Antibody variants against Drosophila Pdzd8

The site on PDZ domain-containing protein 8 (Pdzd8) from Drosophila melanogaster poses a mixed chemical problem. Along a largely helical surface, exposed leucine, isoleucine and methionine give way to asparagines, then to arginines and a lysine lying near a short acidic stretch. A binder has to cover the greasy part while compensating the polar groups for the water they lose.

The target sequence is: HQESLRRASALVSLNFVMQFLFHEFKNSNRVRKWFYRKLSIELDELISKTTTGKLLDKLTIKELELGDQFPDVKSLSVHNVELDKDEQRIENLDLLLDINYVGNFTTSIDADMVLGKKGSITLRVKQLSGMARLQFTRKPYTHWSISFLGDPELILDIESKYQGRQMQSNITNLISNQIRKAVRRKHTLPNYKLRYKP

The starting antibody Fv is: VH: QVQLVQSGAEVKKPGASVKVSCKASGYTFTSYVIHWVRQAPGQGLEWIGYIIPMWGFLNYNQKFENRVTMTRDTSTSTAYMELSRLRSEDTAVYYCARASYKSKGYEYFDYWGQGTTLTVSS VL: DIQMTQSPSSLSASVGDRVTITCKASQSVHWFGDSYMNWYQQKPGKAPKLLIYDASNLQSGVPSRFSGSGSGTDFTLTISPVQAEDFATYYCQQSYDDPYTFGAGTKLELK

Folding the sequences together gives this model.
Amino acid sequence: HQESLRRASALVSLNFVMQFLFHEFKNSNRVRKWFYRKLSIELDELISKTTTGKLLDKLTIKELELGDQFPDVKSLSVHNVELDKDEQRIENLDLLLDINYVGNFTTSIDADMVLGKKGSITLRVKQLSGMARLQFTRKPYTHWSISFLGDPELILDIESKYQGRQMQSNITNLISNQIRKAVRRKHTLPNYKLRYKP
Amino acid sequence: QVQLVQSGAEVKKPGASVKVSCKASGYTFTSYVIHWVRQAPGQGLEWIGYIIPMWGFLNYNQKFENRVTMTRDTSTSTAYMELSRLRSEDTAVYYCARASYKSKGYEYFDYWGQGTTLTVSS
Amino acid sequence: DIQMTQSPSSLSASVGDRVTITCKASQSVHWFGDSYMNWYQQKPGKAPKLLIYDASNLQSGVPSRFSGSGSGTDFTLTISPVQAEDFATYYCQQSYDDPYTFGAGTKLELK
Repeated sequence: HQESLRRASALVSLNFVMQFLFHEFKNSNRVRKWFYRKLSIELDELISKTTTGKLLDKLTIKELELGDQFPDVKSLSVHNVELDKDEQRIENLDLLLDINYVGNFTTSIDADMVLGKKGSITLRVKQLSGMARLQFTRKPYTHWSISFLGDPELILDIESKYQGRQMQSNITNLISNQIRKAVRRKHTLPNYKLRYKP
Repeated sequence: QVQLVQSGAEVKKPGASVKVSCKASGYTFTSYVIHWVRQAPGQGLEWIGYIIPMWGFLNYNQKFENRVTMTRDTSTSTAYMELSRLRSEDTAVYYCARASYKSKGYEYFDYWGQGTTLTVSS
Repeated sequence: DIQMTQSPSSLSASVGDRVTITCKASQSVHWFGDSYMNWYQQKPGKAPKLLIYDASNLQSGVPSRFSGSGSGTDFTLTISPVQAEDFATYYCQQSYDDPYTFGAGTKLELK
């Protein structure tokens, strides 16, 4: 159909523009500081909210690389748009996106543990895909929010060390499974809780 | 051959504590997680918690959090579970189990100890 | 906590029969193509033994007469044909979220 071919062409163009902008700005200090801040918040919550956090003295982000690709948008639809009473500003915008990410986002975290013990984790996101809901709203305050409509497909490449020795695959898989569960708890409906201010 | 051998049966009075051991052999002790599960007479299975021997990290079922302590000795490849302030309801067989964690989120108990019978009676 | 409801609580069968045991989770234990449900067998006086992991995968050394199926909230363990050594109690267990929880068990008895 002509209409489906035109939609496919528009998505190709969107993905090309987004990929171009990503490569122009991925090394921006503002963008990298934003990701650093978000990851640091999650690490602080881990330390303060868990029994295992009491075994940790310090977590240090040693590496933060945004990777080599922007997420590919396989489909995009506007689910809802609401305007203010003067119809001049968007009050609510609700988007559904089918995304596929294979850009190899990488972070390395060193852990200084009690009694001088040391650990490290290097995490690389090999794939993150799923149907996402991206919302903008001005009420109760202006913010964006994002969630997945179901558990995303999440494939992680994790290397982990304790006292300089590579951990066995079973322990590394435990860590990976906890990360997958955390993503599900925080970013998937009905457990949608993350909000972002512009 | 993977084997988990537990300490022998215990008889305790209410208010006392019990410490059960689980000695692992046939695999690298620090490469796997040890869980503890109990079974009251004629009842099903109840998960108590786990310890990660490599780090000593713990995760307890909230039901037991105030009364259970899990430890390990990596030099003897032995995990321990201590349950305090015992009640008659704690009468059960206590099992240690080794967990396998696989990619895609698979988690299951592939090897179990023989069980330790705890009787709590006045 | 995810509640696991097994049915029936007991059943009688003869050697050679086909037996079906069901397990229902109080919420979905599914994540894009994978269901986090395990099945264990327990004989009197013995520790549980893993049969099926992740709803349908046979553990090494388990006979092919055991099979698992289901997704989301509804899961089934099937034994066909039942053998003399299969009279035992069967438990489902979810590994989707902490705390791990087990069904109350289904006792399979010789008719």

HC and LC denote the antibody's heavy and light chains, and numbering runs sequentially along each chain. Nothing here is measured: the structures are predicted, and each effect comes from comparing the computed interfaces. Each design is judged against the parent sequence, meaning the best one so far.

In the starting model, HC Trp55 and Phe57 cover the hydrophobic region around target Met113, while the backbone of HC Tyr101 hydrogen-bonds to target Asn170 and Asn173. The light chain takes the charged end, with LC Trp31 against target Asp151 and Arg180, and LC Asp97 paired with target Arg184 and Arg185.

In silico, LC F32T should sharply lower affinity for the target. In the parent sequence, this CDR-L1 phenylalanine lies across target Asp151, Pro152 and Glu153. With threonine there, the antibody cannot be placed reliably. A short, beta-branched side chain may give up the ring's packing without supplying a good substitute, and the swap is not kept.

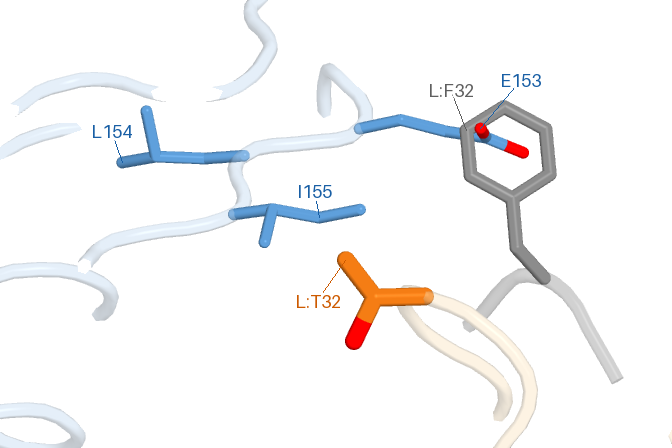
LC F32T is shown near target Glu153, Leu154 and Ile155, with the old binder laid onto the new pose, the old side chain gray, the new one orange and target residues blue. In every panel, a dashed line is a polar contact in that particular model; the text goes by what most predictions agree on, which may be fewer bonds.

Variant LC Y96Q+D98W is predicted to be strongly affinity-lowering. In CDR-L3, Tyr96 hydrogen-bonds to target Asp151 and holds target Arg184 through both packing and a backbone hydrogen bond, while LC Asp98 only grazes target Lys181 and Arg185. The variant has no trustworthy pose. Losing the ring could be costly, as could replacing an acid with a bulky indole beside basic residues, but the two effects cannot be separated.

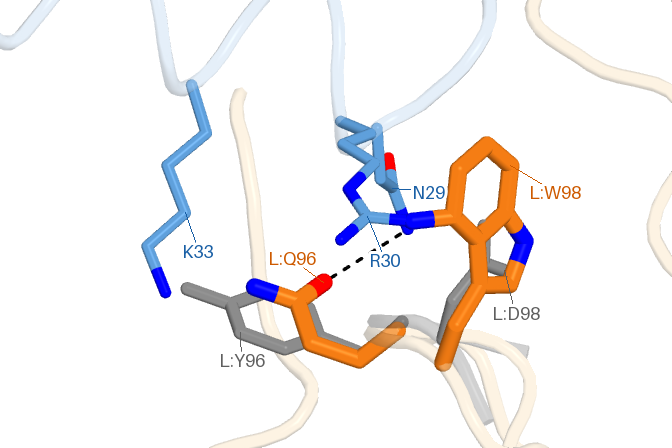
LC Y96Q+D98W is shown with target Asn29, Arg30 and Lys33, the old binder superposed on the new pose.

Carrying HC W55V + LC F32T, the binder is expected to bind far less well than the parent sequence. HC Trp55, in CDR-H2, normally rests against target Met113, Tyr162, Met167, Ile171 and Ile175, a surface valine could hardly span. The LC Phe32 ring is gone too, and no dependable arrangement emerges. Since F32T is already very damaging alone, this says little about the valine. The starting sequence remains the parent.

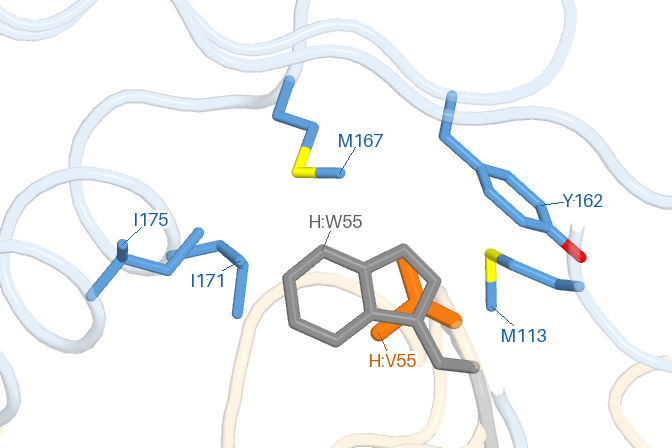
HC W55V is shown among target Met113, Tyr162, Met167, Ile171 and Ile175.

For LC H30R+F32S, the computed binding verdict is favorable. LC His30 only brushes target Asp151, and the arginine replacing it finds no steady partner in this model. LC Ser32 trades the ring's packing for a hydrogen bond to the backbone of target Leu154. The heavy chain adjusts too: its Ser31 gains a hydrogen bond to target Gln168, its Val33 meets target Leu174, and its Tyr101 shifts some packing from target Asn170 to Asn177. HC Glu107 loses its hydrogen bond to that same Asn177.

A small hydroxyl side chain plausibly suits the exposed backbone of a strand. Threonine has a hydroxyl too and fared badly, however, so either its extra methyl matters or the arginine contributes. Neither swap can take sole credit, and both enter the parent sequence.

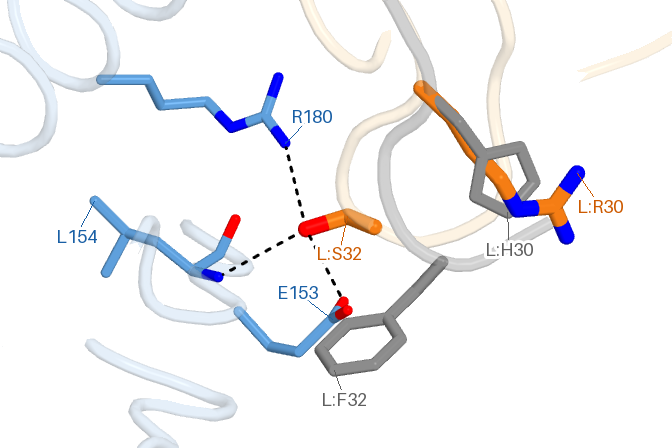
LC H30R+F32S is shown with target Glu153, Leu154 and Arg180, the old binder laid onto the new pose.

By calculation, HC I52E + LC S32F should greatly reduce affinity. HC Ile52, in CDR-H2, sits against target Leu174, and LC Ser32 supplies the bond to the target's Leu154 backbone. The new design has no convincing placement. A carboxylate beside leucine would be expensive to desolvate, and phenylalanine has no hydroxyl to offer, so either swap could be responsible.

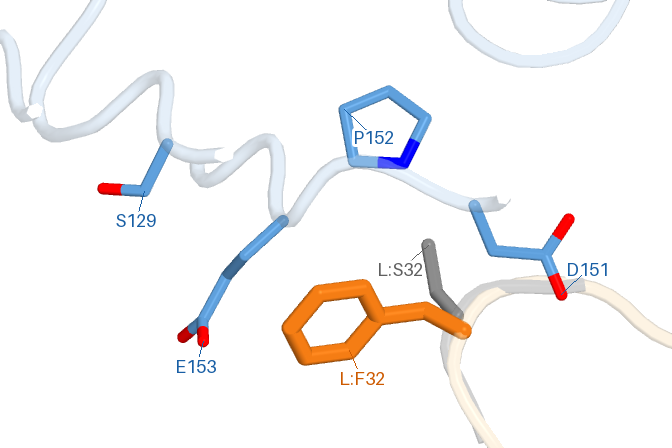
LC S32F is shown with target Ser129, Asp151, Pro152 and Glu153, the old binder overlaid on the new pose.

Variant HC S100T + LC S32F is modelled as severely affinity-lowering. HC Ser100, in CDR-H3, makes only glancing contact with target Asn170, and threonine adds just a methyl group. With the pose uncertain, suspicion falls on the loss of the LC Ser32 hydroxyl, although branching could also disturb the heavy-chain loop.

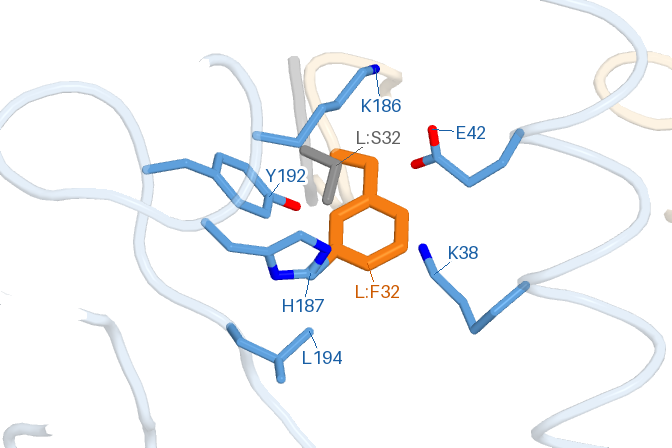
LC S32F is shown with target Lys38, Glu42, Lys186, His187, Tyr192 and Leu194, the old binder superposed on the new pose.

With LC S32F+Y36T, the binder is greatly impaired in predicted binding relative to the parent sequence. LC Tyr36, also in CDR-L1, scarcely reaches target Arg180 at this stage, and the variant again gives no interpretable contacts. Every design restoring LC Phe32 has fared badly, which suggests that serine matters in this background, but each carries a second swap. None is carried forward.

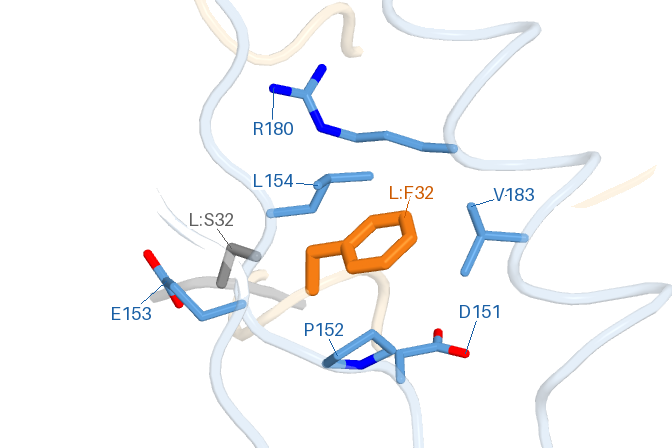
LC S32F is shown beside target Asp151, Pro152, Glu153, Leu154, Arg180 and Val183.

Looking at HC W55L, the predicted verdict on binding is strongly unfavorable. This time the tryptophan lying against target Met113, Tyr162, Met167, Ile171 and Ile175 is changed alone, and that is enough to leave the complex poorly defined. Leucine is hydrophobic too, so the patch probably needs the breadth and flatness of the indole. The tryptophan stays.

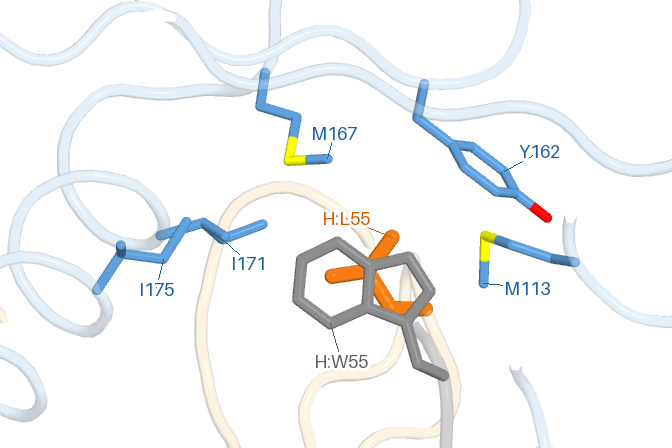
HC W55L is shown against target Met113, Tyr162, Met167, Ile171 and Ile175.

In silico, HC K104G should leave affinity about where it is. This CDR-H3 residue hydrogen-bonds to target Arg180 through its backbone, which glycine does as well. Elsewhere, LC Trp31 exchanges a hydrogen bond to target Pro152 for one to Asp151, and LC Tyr96 gains one to target Arg184. HC Ser31 and Phe57 lose packing against target Gln168 and Leu55, respectively. The lysine side chain looks dispensable, but with no clear gain the parent sequence stands.

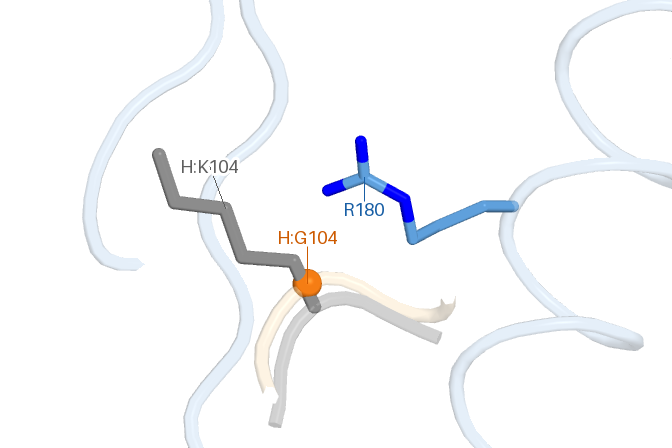
HC K104G is shown next to target Arg180.

Variant HC K104S is computed to be affinity-enhancing. The backbone hydrogen bond to target Arg180 persists and no new contact appears, so the contacts do not explain the gain. Removing a positive charge near arginine cannot be the whole reason, because glycine does that too. Serine might relieve repulsion while leaving the loop less floppy than glycine would. The swap joins the parent sequence.

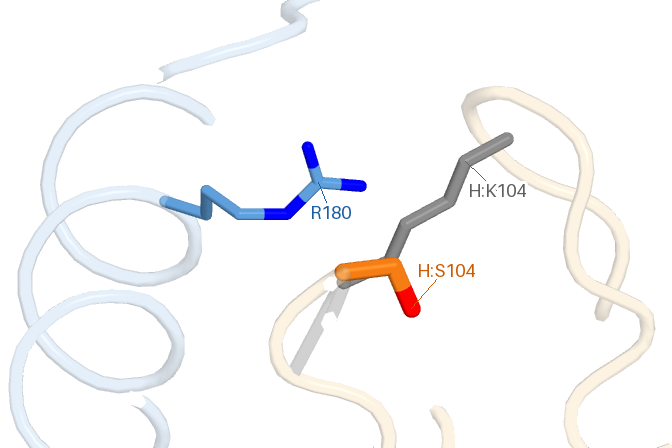
HC K104S is shown next to target Arg180.

Carrying LC W31Y, the binder is predicted to bind much more weakly than this new parent. The CDR-L1 tryptophan here lies against target Arg180 and Arg184 and hydrogen-bonds to the backbone of target Pro152. Tyrosine yields no reliable pose. Although aromatic and able to donate a hydrogen bond, it has a smaller face and a differently placed donor, and probably cannot do both jobs at once.

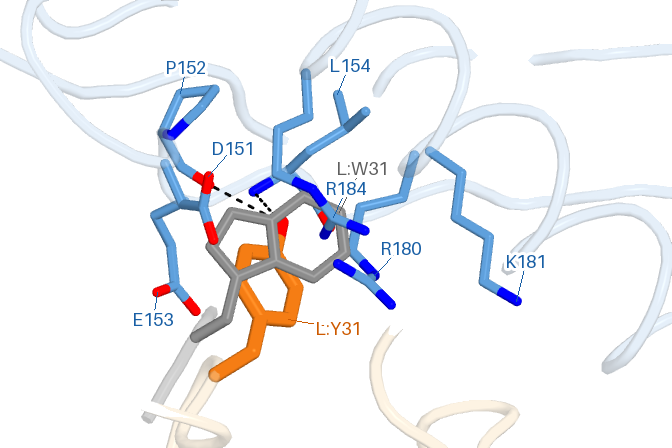
LC W31Y is shown with target Asp151, Pro152, Glu153, Leu154, Arg180, Lys181 and Arg184.

For HC K102D, the modelled binding verdict is favorable. Lysine and aspartate at this CDR-H3 position both make a backbone hydrogen bond to target Asn173. The differences lie elsewhere: LC Asp34 gains a salt bridge to target Arg180, while LC Tyr100 loses a hydrogen bond to target Lys181. The charge reversal may suit the basic helix at longer range, since the new carboxylate makes no salt bridge to the target itself. This design becomes the parent sequence.

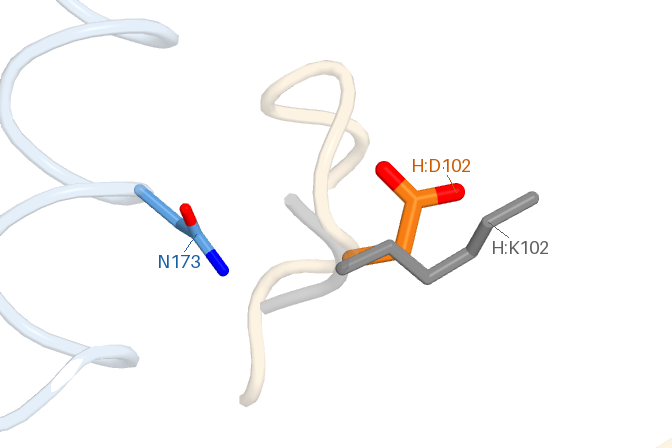
HC K102D is shown beside target Asn173.

According to the prediction, LC W31E should lower affinity. In the current parent, LC Trp31 nestles among target Pro152, Leu154, Arg180, Val183, Arg184 and Thr188, and hydrogen-bonds to that threonine. Glutamate forms salt bridges to both arginines and backbone hydrogen bonds to target Asp151 and Arg180, but keeps only the packing against Arg184. Its neighbor LC Ser32 lets go of target Arg180 and gains contacts with Pro152 and Leu154, while the HC Ser104 backbone picks up target Ser176. Charge pairing apparently preserves a defined pose without repaying the lost indole surface, and the tryptophan is retained.

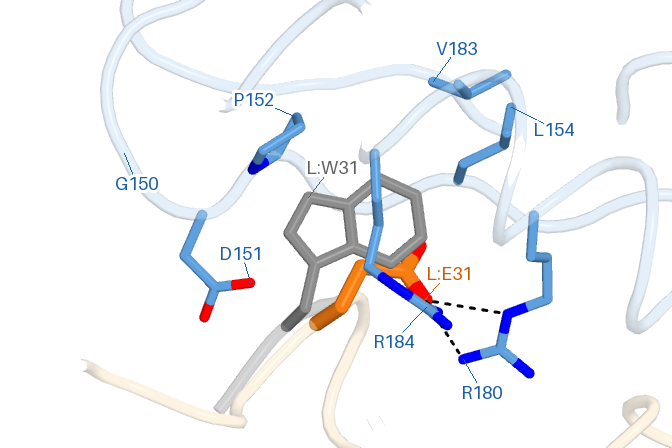
LC W31E is shown among target Gly150, Asp151, Pro152, Leu154, Arg180, Val183 and Arg184.

Variant LC Y36E is predicted to be strongly affinity-lowering. Once peripheral, LC Tyr36 now both lies against target Arg184 and hydrogen-bonds to it, whereas glutamate only skims target Asn177, Lys181 and Arg184. HC Met54 and Phe57 gain some hydrophobic packing, but HC Tyr50 loses its hydrogen bond to target Gln178, HC Trp55 leaves target Met167, and LC Arg30 no longer rests on target Asp151. An acid near basic residues seems a poor exchange for a well-seated ring when it forms no salt bridge. The swap is dropped.

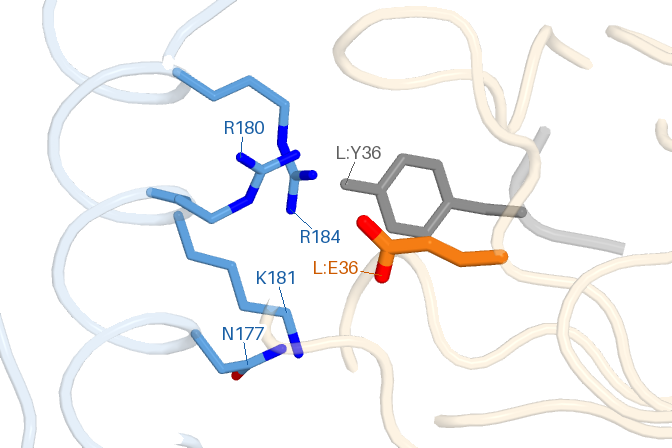
LC Y36E is shown with target Asn177, Arg180, Lys181 and Arg184.

The best design of the series carries LC H30R+F32S and HC K102D+K104S, and is predicted to bind far better than the start, with a confidently modelled interface. Its sequence is: VH: QVQLVQSGAEVKKPGASVKVSCKASGYTFTSYVIHWVRQAPGQGLEWIGYIIPMWGFLNYNQKFENRVTMTRDTSTSTAYMELSRLRSEDTAVYYCARASYDSSGYEYFDYWGQGTTLTVSS VL: DIQMTQSPSSLSASVGDRVTITCKASQSVRWSGDSYMNWYQQKPGKAPKLLIYDASNLQSGVPSRFSGSGSGTDFTLTISPVQAEDFATYYCQQSYDDPYTFGAGTKLELK

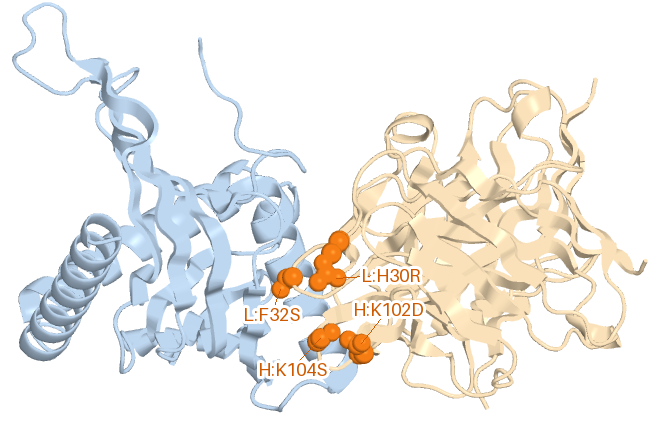
The whole final complex is shown with the target pale blue, the binder pale orange and the side chains that differ from the start as orange spheres.

The predictions favor a binder with a large aromatic anchor at each end of the site. HC Trp55 covers target Met113, Met167 and Ile171, supported by HC Phe57 on target Thr52 and Leu55 and by HC Val33 and Ile52 on target Leu174. At the other end, LC Trp31 fills the space between target Pro152 and the basic helix, with LC Tyr36 and Tyr96 against target Arg184. Between them, CDR-H3 engages target Asn170, Asn173 and Asn177 through its backbone and the Tyr101 ring, and does better with aspartate at HC 102 and serine at HC 104 than with lysines.

Around these anchors, the models prefer serine at LC 32, bonding to target backbone, in combination with LC Arg30, which ends up paired with target Asp151. LC Asp34, Asp97 and Asp98 meet target Arg180, Arg185 and Lys181, respectively. What the predictions disfavor is shrinking either tryptophan, assuming that threonine can stand in for serine at LC 32, or trading a packed aromatic ring for an acid simply because the target nearby is basic.